A protein surface that mixes hydrophobic side chains with arginines and lysines poses a chemical problem: a binder must cover the greasy parts without stranding charges away from water. The target here, archaeal large ribosomal subunit protein eL18, presented such a surface across helices, loops and a short strand. All structures and binding outcomes below were computed, and none was measured.

Target sequence: MVAVLVTRRSRQEARKMRQRRPTNPELLEAIGYLMKAGRQYQTPLWITIASFLGKSHRTRIVLNLGQVSRHVKEGEVVAVPGKVLGSGLPKEKLTIAAFKFSPRALVKVEKAGGRCIPFSRLVEENPRGTNVRLLR

Starting nanobody: DVQLVESGGGLVQAGGSLRLSCAASGFTVGDYVMYWGRQAPGKGREWVSGIGFDPSFTAYASSVKGRFTISRDNAKNTLYLQMNNLKPEDTALYYCARDDIDDGYVNLYWGQGTQVTVSS

The two are predicted to dock like this:
């Protein structure tokens, strides 16, 4: 969903014309948080992640651990603006931030010495987004 | 041959307005998250405004919120920054930028900039 002046009338007009706005409350909250973080910390990365999350449902990102592993090195910090599923093997000691994780992905990453965290935790730990690799 | 060419800068008195343009070539502006940044003399470059894939998805630095408006025209492949109620502290070289995700890292591809000078 777009973090813009949203009035009842404006929201209804957009629904009539396109009906492409995110409706998931958790997703809207994550987007709003990231937009605020981008402004507060002057960090374009948070705005970029929020923009990907705000895309229509059909274009949302879903990556398996195998896909993530092919693009990263051991110990890296990775942001996936979408959902991470548990197929494949993770590299060791990864920190993966995503909107959602499957239970299988959570278990596998932890067994490999890594962490699965929400974007709020990533921002708290690394407000400027230094050395965060964005996968899509 | 990606290019960003900013224009519309100039000298303006405090309280005045300017509209900056960023003409893009080599890519489609609607396919990228786009930004405006600025660099005042003797200071680092700072983020000013951003616009997402949906043009109603906009963000502003607190120092310009309520005074500046980012927009784009996909038919003209051009990004805009409407600057109202300008203050001397807005004096800076203004750059547009495209998200440039290289090997998973978000870097900004910057234009050459257009000078805005606000006199009191």
């Amino acid at each position: 969903m777009v973090a813009v002046l949203v009035t009842r009338r404006s929201r209804q007009e957009a629904r009539k014309m396109r009906q492409r706005r995110p409706t998931n409350p958790e997703l809207l909250e994550a987007i709003g948080y990231l937009m605020k973080a981008g402004r507060q910390y002057q960090t374009p990365l948070w705005i970029t992640i929020a923009s990907f999350l705000g895309k229509s449902h059909r274009t949302r990102i879903v990556l398996n651990l195998g896909q993530v592993s092919r693009h990263v090195k051991e110990g890296e910090v990775v942001a996936v603006p979408g959902k991470v599923l548990g197929s494949g093997l993770p590299k060791e000691k990864l920190t993966i931030a995503a909107f959602k994780f499957s239970p299988r992905a959570l278990v596998k990453v932890e067994k490999a010495g890594g962490r699965c965290i929400p974007f709020s935790r990533l921002v708290e730990e690394n407000p400027r987004g230094t050395n965060v690799r964005l996968l899509r | 041959d990606v290019q960003l060419v900013e224009s519309g800068g100039g000298l303006v008195q405090a309280g005045g307005s300017l509209r900056l343009s960023c003409a893009a070539s080599g890519f489609t502006v609607g396919d990228y998250v786009m930004y405006w940044g600025r660099q005042a003399p003797g200071k680092g470059r700072e983020w000013v405004s951003g616009i997402g894939f949906d043009p109603s998805f906009t963000a502003y630095a607190s120092s310009v919120k309520g005074r500046f408006t980012i927009s784009r025209d996909n038919a003209k492949n051009t990004l805009y920054l409407q600057m109202n109620n300008l203050k001397p502290e807005d004096t800076a070289l203004y750059y547009c930028a495209r998200d440039d995700i290289d090997d998973g890292y978000v870097n900004l591809y910057w234009g050459q900039g257009t000078q805005v000078t606000v006199s009191s």

Numbering runs sequentially along each chain and follows no antibody scheme. Every substitution was made in the nanobody, whose binding loops are CDR1, CDR2 and CDR3. Each step began from the best design so far, the parent, and was compared with it.

## Step 1: Positions 33 and 108

The first step combined V to L at position 33 with L to V at position 108. V33 had grazed target S51, while L108 had rested on target P44. The variant scored far below the parent and was dropped. It could not be placed reliably on the target, so crowding at one position and lost reach at the other remained guesses.

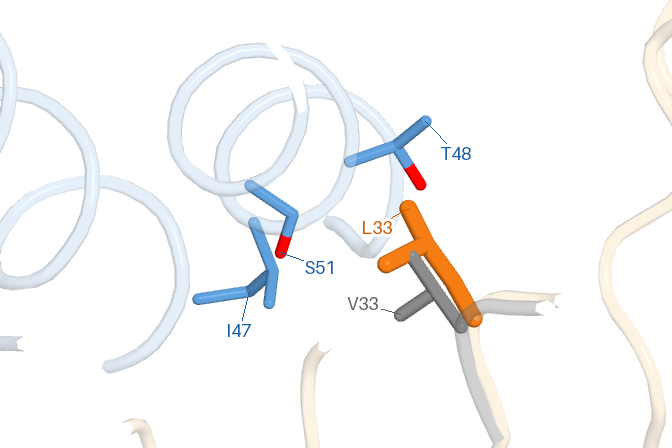
V to L at position 33, overlaid on the parent's pose, with the old side chain gray, the new one orange and target I47, T48 and S51 blue. The close-ups each come from a single predicted structure, whose polar contacts are dashed; only those that persist from model to model count as bonds in the text.

## Step 2: Positions 53, 103 and 105

The substitutions were F to Y at position 53, D to N at position 103 and Y to R at position 105. F53 had lain against target S51, F52 and K55. D103 had formed a salt bridge with target R133, which Y105 also touched. This design ranked far worse, and its binding geometry was uncertain. Removing a negative charge and adding a positive one beside an arginine may have contributed.

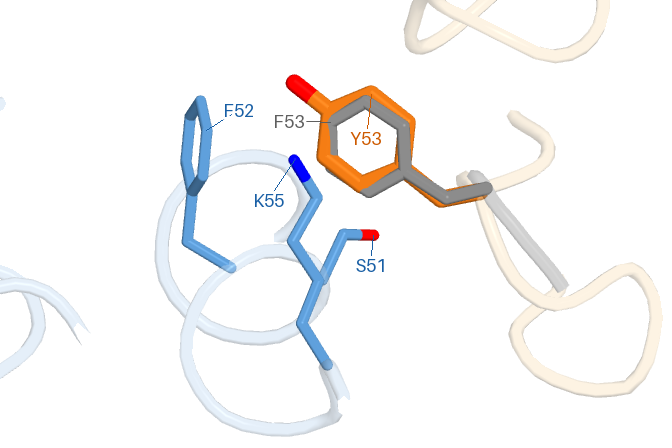
F to Y at position 53, with target S51, F52 and K55.

## Step 3: Position 104

G to Y at position 104 altered a CDR3 residue whose backbone had hydrogen-bonded to that of target L134. On its own, it put the design far below the parent. No dependable structure emerged, but a close approach between backbones plausibly left no room for a ring.

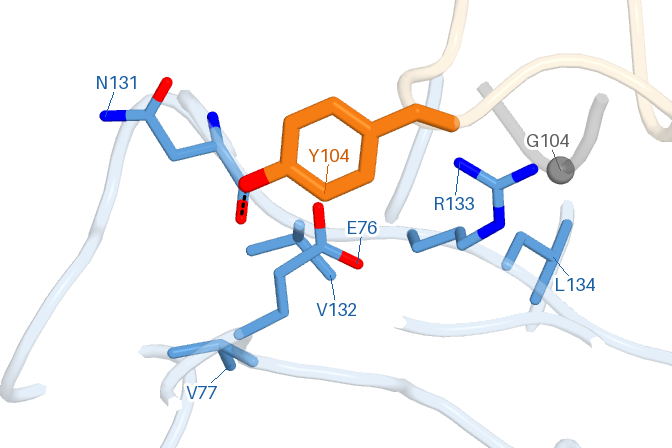
G to Y at position 104, with target E76, V77 and N131 through L134.

## Step 4: Positions 56, 58 and 103

Next came S to H at position 56, T to D at position 58 and D to M at position 103. S56 had lacked a steady partner, T58 had brushed target M35, and D103 had paired with target R133. The result ranked worse and was set aside. Losing the salt bridge was a reasonable suspect, although the new contacts were unresolved and no substitution was tested alone.

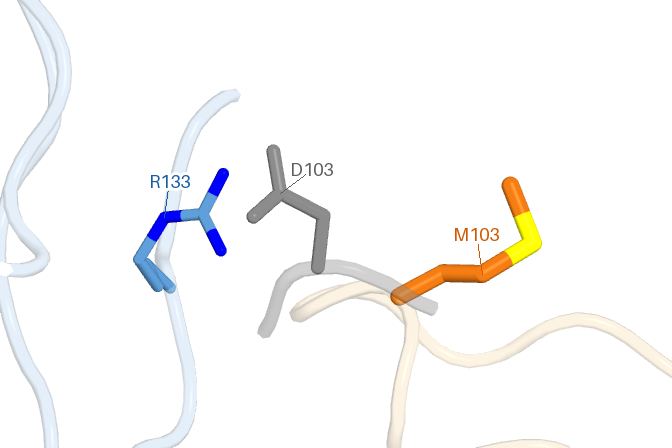
D to M at position 103, with target R133.

## Step 5: Positions 35, 57 and 59

This step moved hydroxyl groups: Y to F at position 35, F to Y at position 57 and A to S at position 59. Y35 had hydrogen-bonded to target T48 and the P44 backbone. F57 had covered target I31, M35, A50 and S51, and A59 had skimmed target M35, R39 and I47. Together they scored far below the parent, with no trustworthy placement. The added hydroxyls may have suited their largely hydrophobic surroundings poorly, but the effects could not be separated.

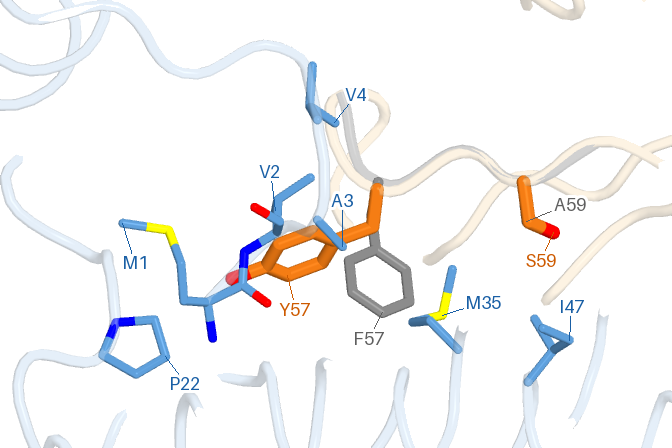
F to Y at position 57 and A to S at position 59, overlaid on the parent's pose, with target residues including M35 and I47.

## Step 6: Position 104

G to D at position 104 put an acid where glycine had bonded to the backbone of target L134, next to R133. The variant ranked far worse, and its contacts could not be established. Any attraction to the arginine was probably outweighed by crowding or by the loss of glycine's backbone freedom.

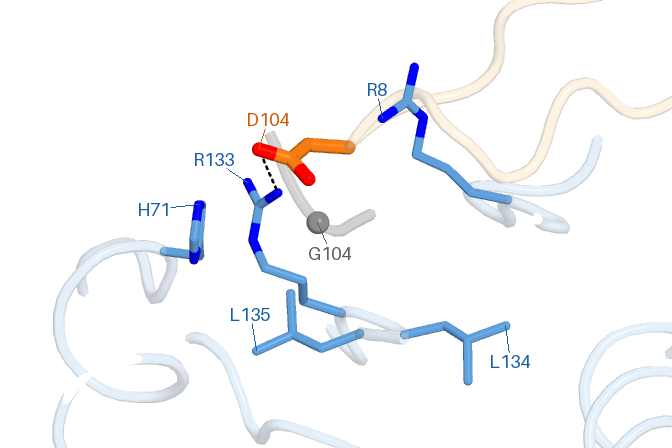
G to D at position 104, with target R8, H71 and R133 through L135.

## Step 7: Positions 35 and 106

Y to I at position 35 accompanied V to A at position 106. Y35 had contacted target P44, I47 and T48, and V106 had nestled against target L45 and L134. The pair scored far below the parent. Both side chains shrank and may have left gaps, though there was no reliable model to check.

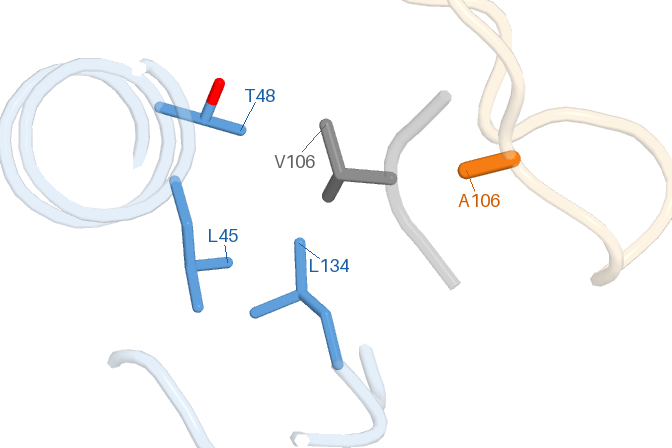
V to A at position 106, overlaid on the parent's pose, with target L45, T48 and L134.

## Step 8: Positions 56 and 104

S to I at position 56 was paired with G to S at position 104. Of the old residues, only G104 had held a steady contact, its backbone bond to target L134. The design ranked far worse, with no clear binding mode. Steps 3 and 6 suggested that even serine might be too much at 104, but the isoleucine could not be cleared.

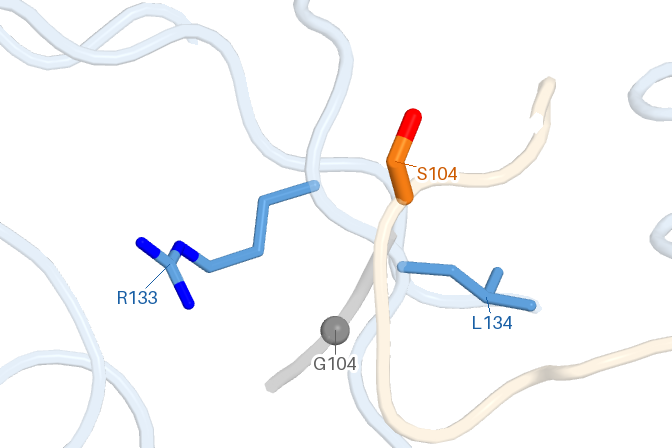
G to S at position 104, overlaid on the parent's pose, with target R133 and L134.

## Step 9: Positions 57 and 99

Here the substitutions were F to I at position 57 and D to Y at position 99. F57 had sat on the helical patch around target M35, and D99 had touched and hydrogen-bonded to target T48. This variant scored below the parent, which was still the starting design. Its placement was uncertain; either the branched isoleucine or the bulky tyrosine might have fitted badly.

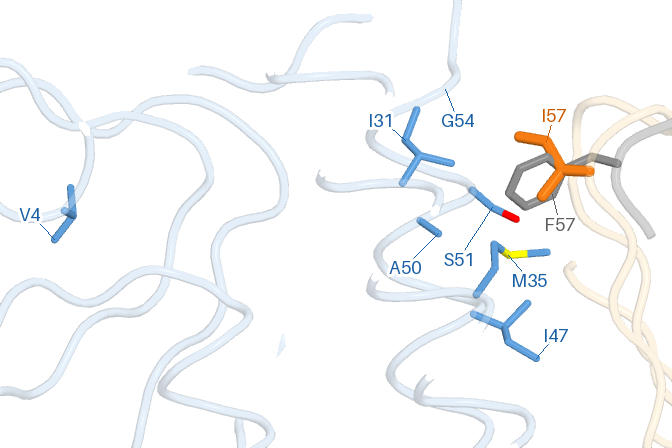
F to I at position 57, with target residues including I31, M35, A50 and S51.

## Step 10: Positions 57, 99 and 107

F to L at position 57 came with D to N at position 99 and N to D at position 107. F57 had covered target I31, M35, A50 and S51, D99 had bonded to target T48, and N107 had made no lasting contact. The combination ranked better and became the parent.

L57 still met target I31 and M35, N99 kept the hydrogen bond, and D107 found no steady partner. Elsewhere, binder V106 traded target L134 for P44, and binder W47 lost a backbone hydrogen bond to target Q42. A neutral amide may have been cheaper to bury than an acid at 99, but the gain belonged to the set as a whole.

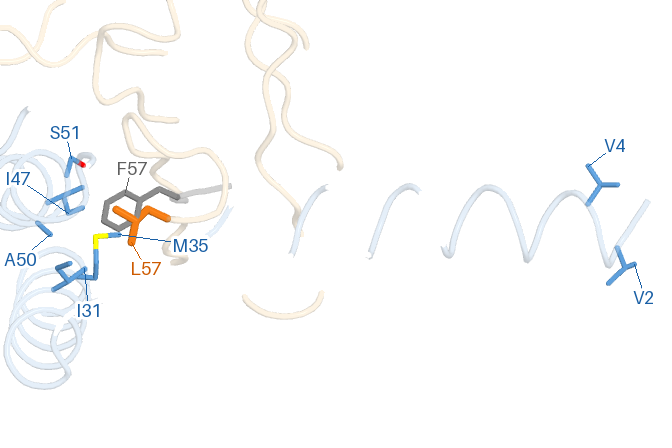
F to L at position 57, with target residues including I31, M35, A50 and S51.

## Step 11: Position 105

Y to A at position 105 replaced a side chain that had lain along target N131, V132 and R133 and hydrogen-bonded to target E76. The design scored far below the new parent and could not be positioned with confidence. A methyl group was presumably too small to cover that stretch, although this step removed ring and hydroxyl at once.

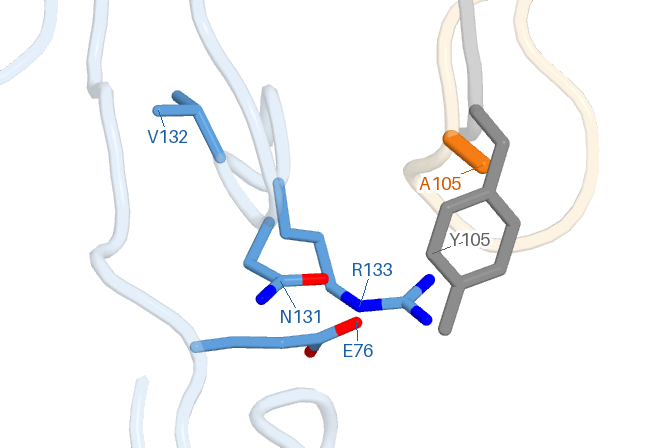
Y to A at position 105, with target E76, N131, V132 and R133.

## Step 12: Positions 35, 52 and 99

This variant carried Y to W at position 35, G to I at position 52 and N to A at position 99. Y35 had engaged target P44 and I47, G52 had lightly met target S51, and N99 had bonded to target T48. It ranked far worse and was discarded. The new contacts were unknown, but enlarging residues so close to the target helix could have pushed the partners apart.

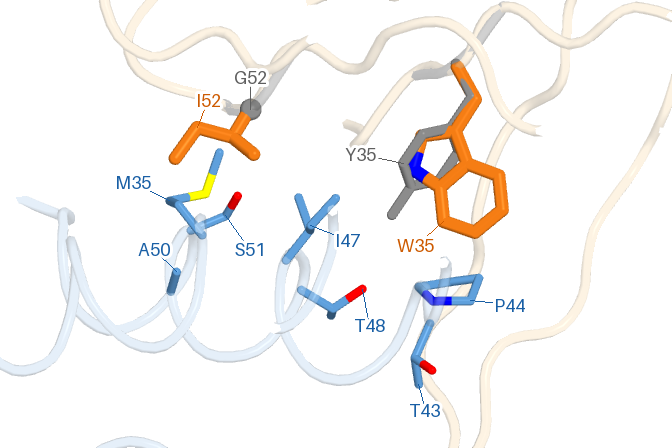
Y to W at position 35 and G to I at position 52, overlaid on the parent's pose, with target residues including P44, I47, T48 and S51.

## Step 13: Positions 53, 103 and 104

F to L at position 53 joined D to Y at position 103 and G to F at position 104. F53 had leaned on target S51, F52 and K55, while D103 and G104 had held the target strand at R133 and L134. The result scored far below the parent, without a credible structure. Replacing the glycine may have been enough, so little could be learned about leucine at 53.

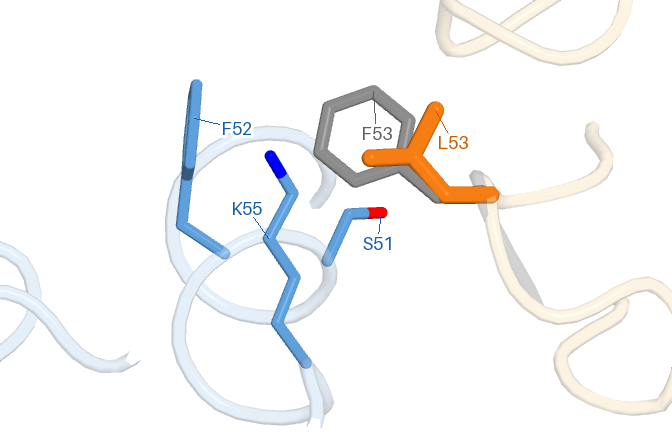
F to L at position 53, overlaid on the parent's pose, with target S51, F52 and K55.

## Step 14: Positions 35 and 107

Y to F at position 35 was combined with D to N at position 107, which restored the starting residue there. Y35 had pressed against target P44 and I47 and hydrogen-bonded to the P44 backbone; D107 had no steady contact. The variant scored above the parent, and both substitutions were carried forward.

F35 kept the packing without the hydrogen bond, and N107 remained unengaged. Perhaps that bond had not repaid the cost of taking a hydroxyl out of water, though the charge change at 107 could also have mattered. The same phenylalanine had appeared in step 5, a reminder that a poor combination can contain an acceptable substitution.

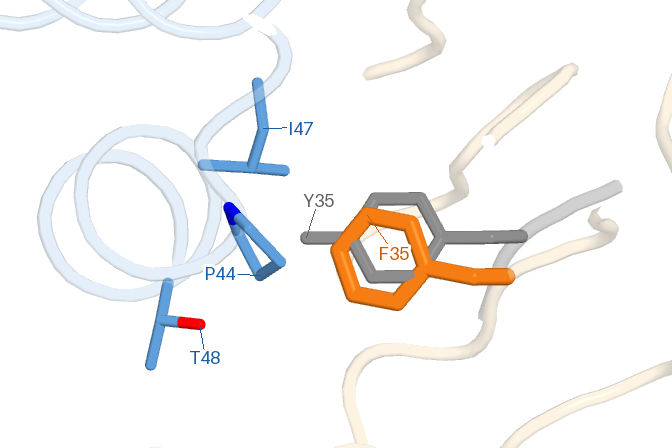
Y to F at position 35, with target P44, I47 and T48.

## Step 15: Position 99

N to G at position 99 removed the side chain that had hydrogen-bonded to target T48. This design ranked better and took over as parent. G99 made no steady contact, but binder V106 now rested against T48. The vacated space probably let the valine settle there, suggesting that packing served this threonine better than the polar contact had.

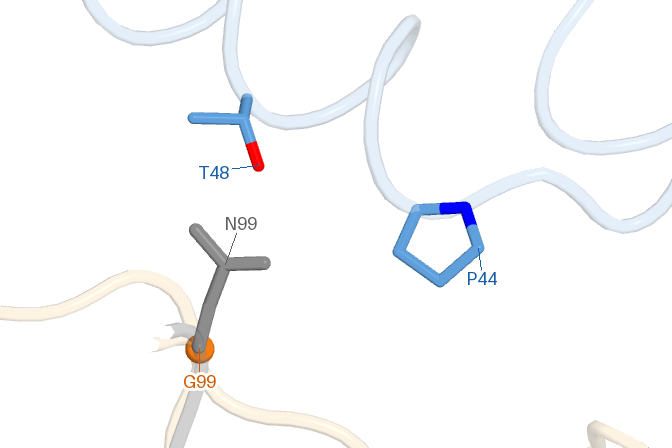
N to G at position 99, with target P44 and T48.

## Step 16: Position 33

V to I at position 33 enlarged a residue that had only glanced against target I47, T48 and S51. The variant scored below the parent and was not kept. I33 did pack against T48, so the contacts did not explain the result. Extra bulk may have strained the local fit, as it might have with leucine in step 1.

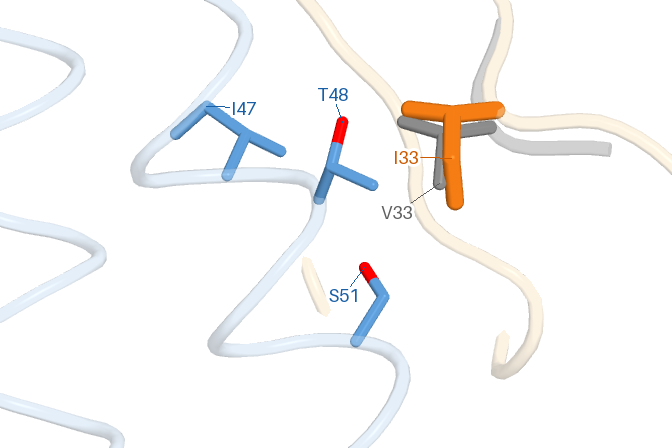
V to I at position 33, with target I47, T48 and S51.

## Step 17: Position 105

Y to F at position 105 removed the hydroxyl that had bonded to target E76, from a ring lying on target N131, V132 and R133. The design ranked about level with the parent, which kept its tyrosine. F105 preserved the packing and lost the hydrogen bond. Read alongside the alanine of step 11, this implied that the ring supplied most of the residue's value.

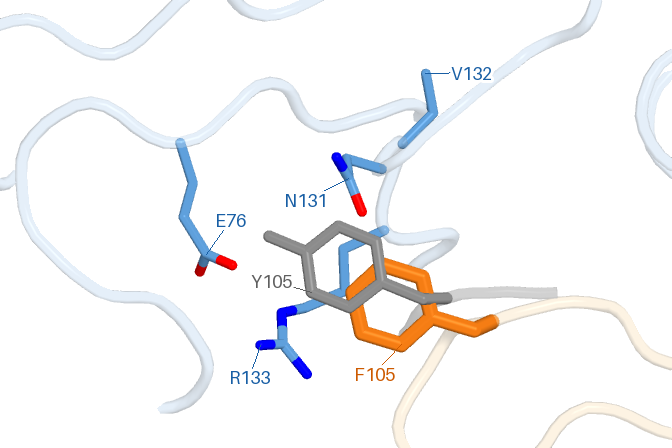
Y to F at position 105, with target E76, N131, V132 and R133.

## Step 18: Positions 53, 104 and 105

The substitutions were F to R at position 53, G to S at position 104 and Y to R at position 105. F53 had touched target S51, F52 and K55, G104 had bonded to target L134, and Y105 had contacted target E76 and N131 through R133. The variant ranked far worse and had no well-defined placement. The new arginines may have been repelled by target K55 and R133, and losing the glycine offered another explanation.

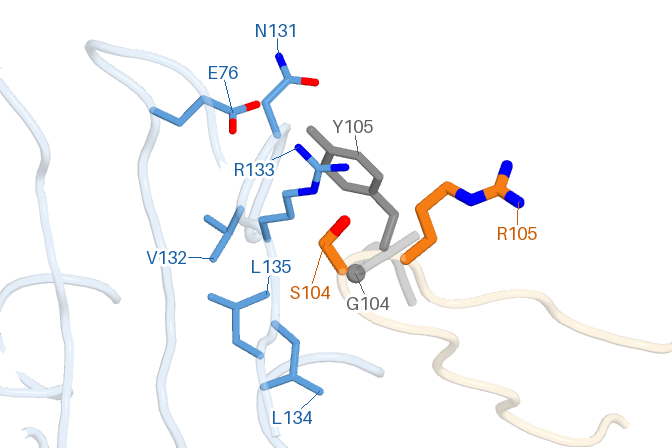
Y to R at position 105 and G to S at position 104, overlaid on the parent's pose, with target E76 and N131 through L135.

## The resulting design

The best design was the one made in step 15, which ranked far better than the start and had a confidently predicted interface. Its net substitutions were Y to F at position 35, F to L at position 57 and D to G at position 99.

Final sequence: DVQLVESGGGLVQAGGSLRLSCAASGFTVGDYVMFWGRQAPGKGREWVSGIGFDPSLTAYASSVKGRFTISRDNAKNTLYLQMNNLKPEDTALYYCARGDIDDGYVNLYWGQGTQVTVSS

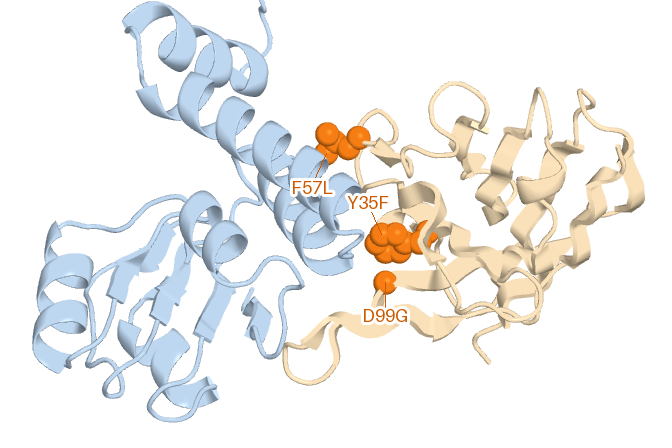
The whole final complex, with the target pale blue, the binder pale orange and side chains that differ from the start as orange spheres.

On the target's helices, the predictions favored closely fitted hydrophobic side chains. Binder F35 lay on target P44 and I47, L57 on target M35 and S51, and V106 on target P44, L45 and T48, with glycine at 99 apparently making room. Binder W47, F53, I101 and L108 added packing, though none was varied alone. Binder K65 sat near the like charge of target R39, an untested possible liability.

Along the target's strand, the predictions favored glycine at binder position 104 for backbone pairing with target L134, and an aromatic ring at 105, with or without a hydroxyl. Aspartate at 103 complemented target R133, although it was only ever replaced in combinations. The clearest things to avoid for predicted binding were a side chain at 104, loss of the ring at 105 and extra bulk at 33. Less certainly, the combined substitutions argued against larger residues at 35 and 52 and against positive charges facing target K55 and R133.